# Antibody Fv variants against a UPF0728-like protein

The target is UPF0728 protein-like, from Eumetazoa.

Target sequence: MPQNARALIAYGPYEACYLVEHRKSRLQGVETVLFKDGHTVEFEEIEDWNMVEIWVNGQCVFKCDIRDLDYGSDGDLDPLCKKALEAVREAY

Starting Fv: VH: QVQLQESGPGLVKPSQTLSLTCSFSGFSDDDDDAALGWIRQPSGKGLEWLAYIDHKDNPDYNPSLKSRLTISKDTSKNQVSLKITSVTAADTAVYFCARKEGSKLDYWGQGTLVTVSS VL: DIQMTQSTSSLSASVGDRVTITCRASQRILFMLAWYQQKPGKAVKLLIYYADFLESGVPSRFSGSGSGTDYTLTISSLQQEDFATYFCQQTYSKSETFGQGTKLEIK

All structures and binding outcomes here come from computation, not experiment.

## CDR-H2 and CDR-L1

H:H55->Y leaves predicted binding essentially unchanged (H: and L: mark the heavy and light chains, target residues have no prefix, and each chain is numbered sequentially). The CDR-H2 histidine lies against E15 and hydrogen-bonds to it. Tyrosine loses that bond but touches both E15 and Y18, possibly an even trade. The starting design is retained.

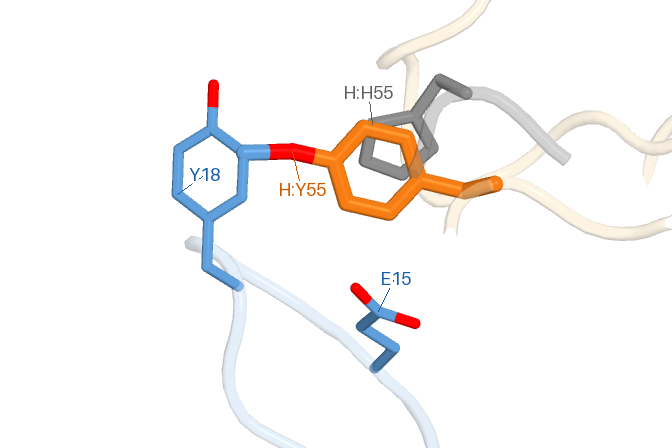
H:H55->Y beside E15 and Y18, with the old side chain in gray, the new one in orange and target residues in blue. Here and below, any dashes link polar atoms that lie close in one sampled model; the discussion ignores those that don't recur across predictions.

With L:L30->M, in CDR-L1, predicted binding is reduced. Leucine rests on the target strand at C60, F62 and K63. The mutant cannot be placed reliably, so no new contacts explain the loss, although the flexible methionine may fit less snugly.

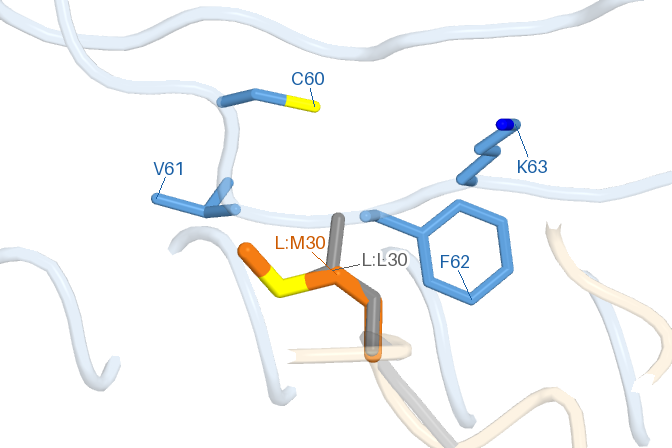
L:L30->M laid onto the earlier design's pose, with C60, V61, F62 and K63.

L:L30->E makes little difference to predicted binding. The pose shifts, and glutamate meets V61 while lying near the like-charged E90. H:S103 loses its hydrogen bonds to D68, while H:H55 and H:K56 reach W49 and L:F31 reaches E86. These gains and losses may cancel, and leucine stays.

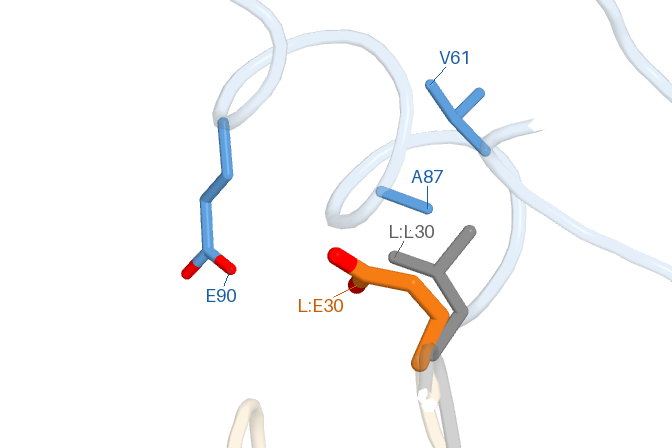
L:L30->E with V61, A87 and E90, the old binder laid onto the new pose.

Predicted binding is reduced by L:M32->I. Methionine lies along K63 and C64, whereas the mutant has no dependable pose. Isoleucine is shorter and branches near the backbone, so it may be unable to follow the strand in the same way.

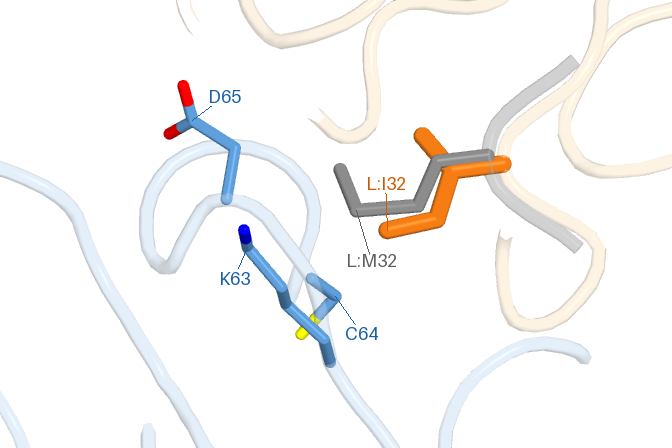
L:M32->I beside K63, C64 and D65.

## CDR-L2 and CDR-H2

L:Y50->L greatly reduces predicted binding. This CDR-L2 tyrosine sits against C64, D68 and L80, and hydrogen-bonds to D68 and the backbone of D65. The mutant's placement is uncertain, but leucine has neither the ring nor the hydroxyl to reproduce those interactions.

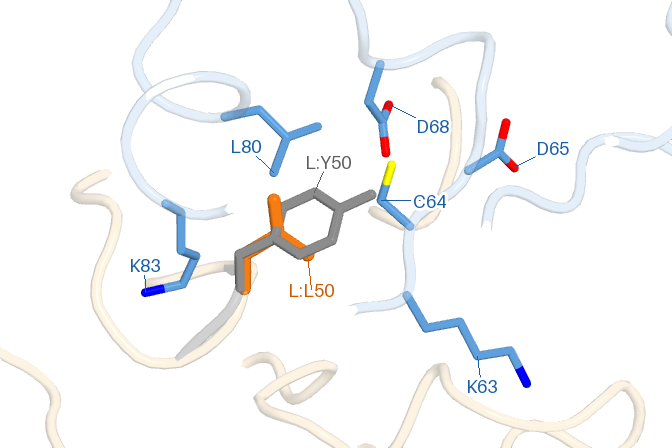
L:Y50->L laid onto the earlier design's pose, near C64, D65, D68 and L80.

For H:P59->A, predicted binding is about the same. Neither residue makes a lasting target contact from this part of CDR-H2, which probably explains the tolerance. The starting design remains the best design so far.

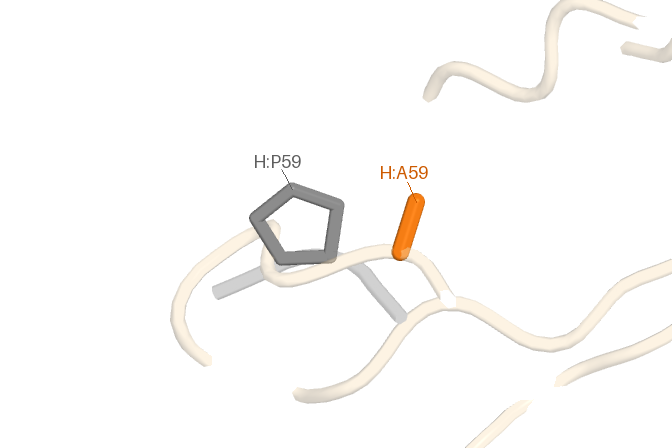
H:P59->A, with no target residue close enough to draw.

H:K56->Q improves predicted binding. Lysine in CDR-H2 touches E15 and hydrogen-bonds to the backbone of the loop residue Y18. Glutamine lies against both, without that bond in this model. Lysine forms no salt bridge with E15, so its charge may offer little, and a shorter, neutral amide may fit better. This mutant becomes the best design so far.

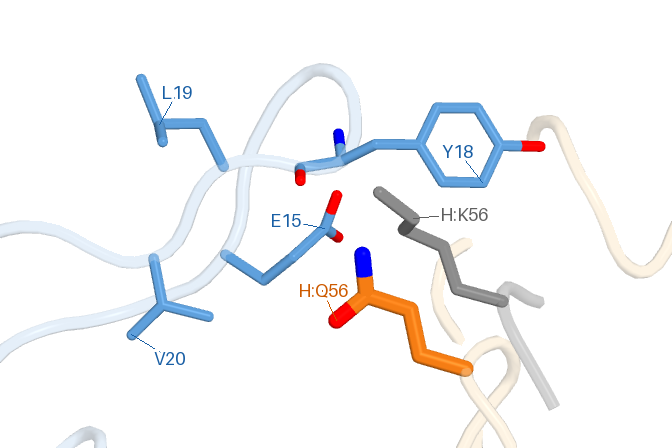
H:K56->Q beside E15, Y18, L19 and V20.

On that background, L:Y50->T sharply reduces predicted binding and yields no trustworthy pose. Threonine has a hydroxyl, but is probably too short to reach D65 and D68 or to cover C64 and L80 as tyrosine does.

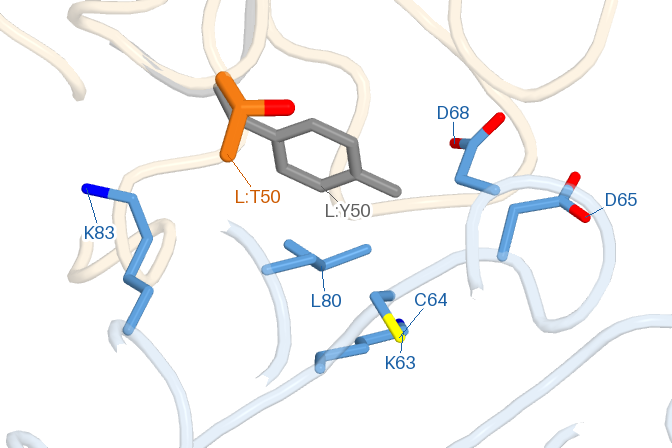
L:Y50->T laid onto the earlier design's pose, near C64, D65, D68 and L80.

Predicted binding is improved with L:F53->L, in CDR-L2. Both side chains cover the helical residues P79, L80 and K83. Elsewhere, L:Y50 gains contact with K83, and H:D33 forms a salt bridge with R26 and no longer sits near the like-charged E15. The smaller hydrophobic residue may let the whole Fv settle more favorably. The mutation is carried forward with H:K56->Q.

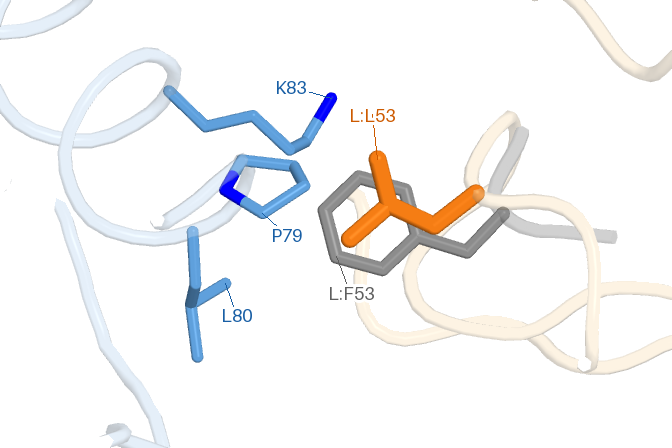
L:F53->L beside P79, L80 and K83.

## CDR-H3 and the light-chain loops

H:G102->W, in CDR-H3, reduces predicted binding by a wide margin. Glycine hydrogen-bonds to R67 through its backbone, whereas tryptophan instead leans on M51 and D65. H:D33 switches its salt bridge from R26 to R67, and H:Q56 leaves E15 and Y18 to join H:H55 at W49. The added bulk appears to displace the heavy-chain loops.

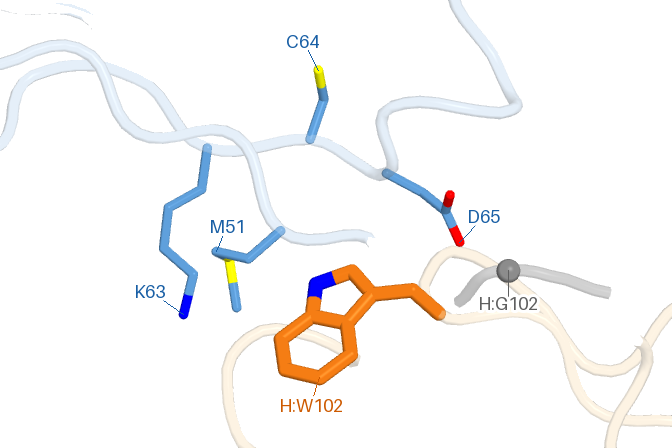
H:G102->W with M51, K63, C64 and D65, the old binder laid onto the new pose.

With L:Y50->F, predicted binding is greatly reduced, and the complex cannot be modelled with confidence. Phenylalanine keeps the ring and removes only the hydroxyl. This suggests that tyrosine's hydrogen bonds to D68 and the D65 backbone are central. Together with the leucine and threonine mutants, it points to a need for a hydroxyl held at the far end of a ring.

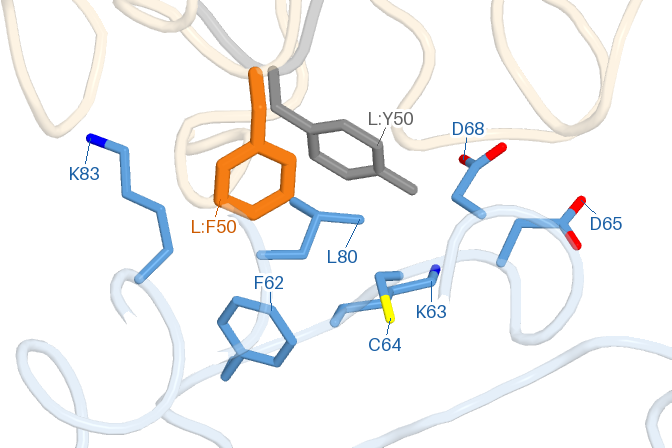
L:Y50->F among C64, D65, D68, L80 and K83.

L:F31->D, in CDR-L1, gives improved predicted binding. Phenylalanine only rests against K83, while aspartate forms a salt bridge with it, alongside the one from L:D52. Charge pairing seems to suit this lysine better than an aromatic contact does. The mutation joins H:K56->Q and L:F53->L in the best design so far.

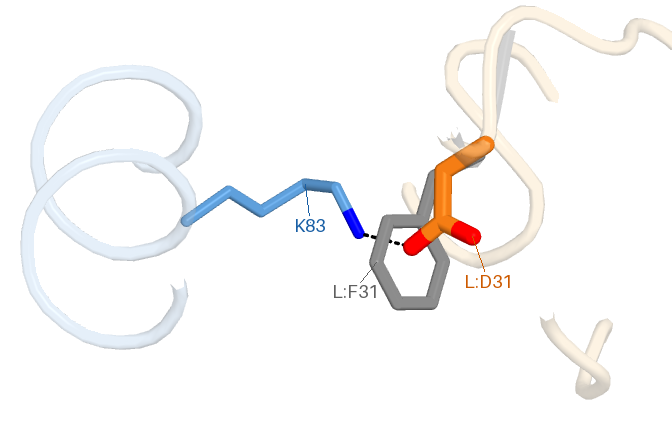
L:F31->D beside K83.

## Heavy-chain loops and the P79–K83 patch

H:Q56->K, which restores the starting residue, reduces predicted binding. In the best design so far, glutamine contacts E15 and Y18 and now also hydrogen-bonds to the Y18 backbone. Lysine keeps only the E15 contact. The preference for glutamine thus holds in both backgrounds, despite the acidic neighbor on the target.

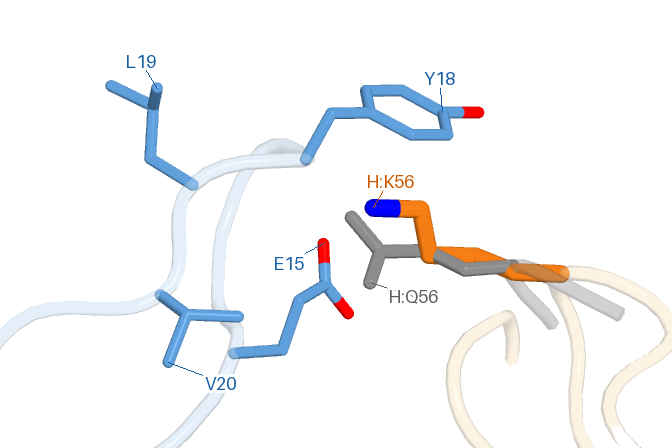
H:Q56->K beside E15, Y18, L19 and V20.

For L:L53->Q, predicted binding is reduced. Leucine spans P79, L80 and K83, but glutamine touches only P79, and a new contact between L:L30 and V61 evidently does not compensate. The patch appears to favor a compact nonpolar side chain over either a polar amide or a larger ring.

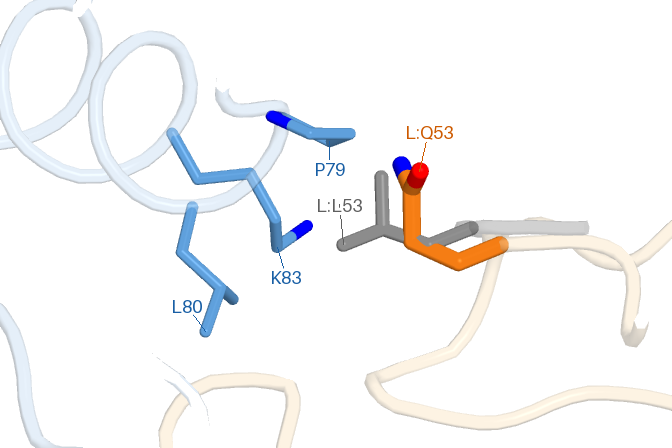
L:L53->Q beside P79, L80 and K83.

H:D32->S, in CDR-H1, has no appreciable effect on predicted binding. Aspartate only grazes E15 and serine makes no consistent contact, so the position seems peripheral. The mutation is not kept.

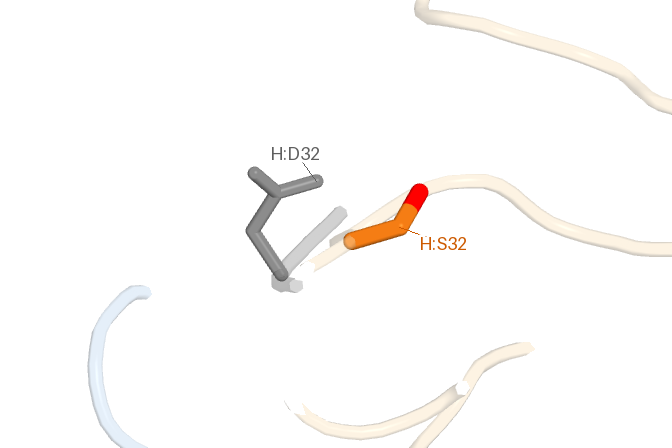
H:D32->S, with no target residue near enough to show.

Predicted binding is strongly reduced by H:G102->Q. In the best design so far, glycine just brushes D65, R67 and D68. Glutamine presses against R67 and D68, and L:L30 picks up V61, but the neighboring H:S103 loses its backbone hydrogen bond to D68. As with tryptophan, a side chain here seems to disrupt more than it adds.

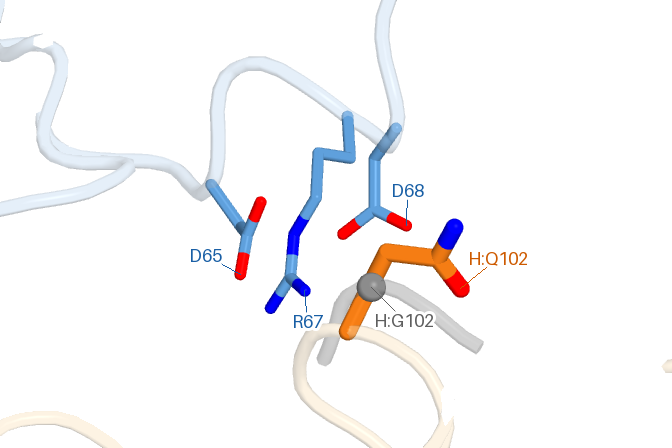
H:G102->Q beside D65, R67 and D68.

## The interface as a whole

The best design overall carries H:K56->Q/L:F31->D/L:F53->L, and its predicted binding is greatly improved over the start, with a confidently modelled interface.

Final Fv: VH: QVQLQESGPGLVKPSQTLSLTCSFSGFSDDDDDAALGWIRQPSGKGLEWLAYIDHQDNPDYNPSLKSRLTISKDTSKNQVSLKITSVTAADTAVYFCARKEGSKLDYWGQGTLVTVSS VL: DIQMTQSTSSLSASVGDRVTITCRASQRILDMLAWYQQKPGKAVKLLIYYADLLESGVPSRFSGSGSGTDYTLTISSLQQEDFATYFCQQTYSKSETFGQGTKLEIK

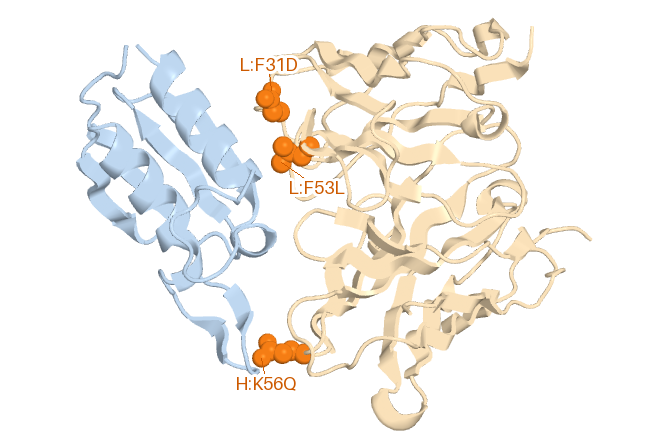
The whole final complex, with the target in pale blue, the binder in pale orange and the side chains of H:K56->Q/L:F31->D/L:F53->L as orange spheres.

The predictions favor a binder anchored by tyrosine at L:50, with its ring against C64 and L80 and its hydroxyl bonded to D68 and the D65 backbone. Around the helical K83, they favor aspartate at L:31 for a salt bridge and leucine at L:53 for compact hydrophobic contact. Along the target strand, methionine is preferred to isoleucine at L:32. Leucine is preferred to methionine at L:30, where glutamate does about as well in a shifted pose.

On the heavy chain, the predictions favor neutral glutamine at H:56 against E15 and Y18, either histidine or tyrosine at H:55, and glycine at H:102, next to the hydrogen bonds from H:S103 to D68. The modelled interface also includes salt bridges from H:D33 to R26 and from L:D52 to K83, and a backbone hydrogen bond from L:Y92 to K63, although no mutant tests these residues directly.

The changes to avoid most are replacing L:Y50, even with phenylalanine, and putting a large side chain at H:102. Lysine at H:56 and glutamine at L:53 carry smaller predicted costs, while the mutations tried at the peripheral H:32 and H:59 make little difference.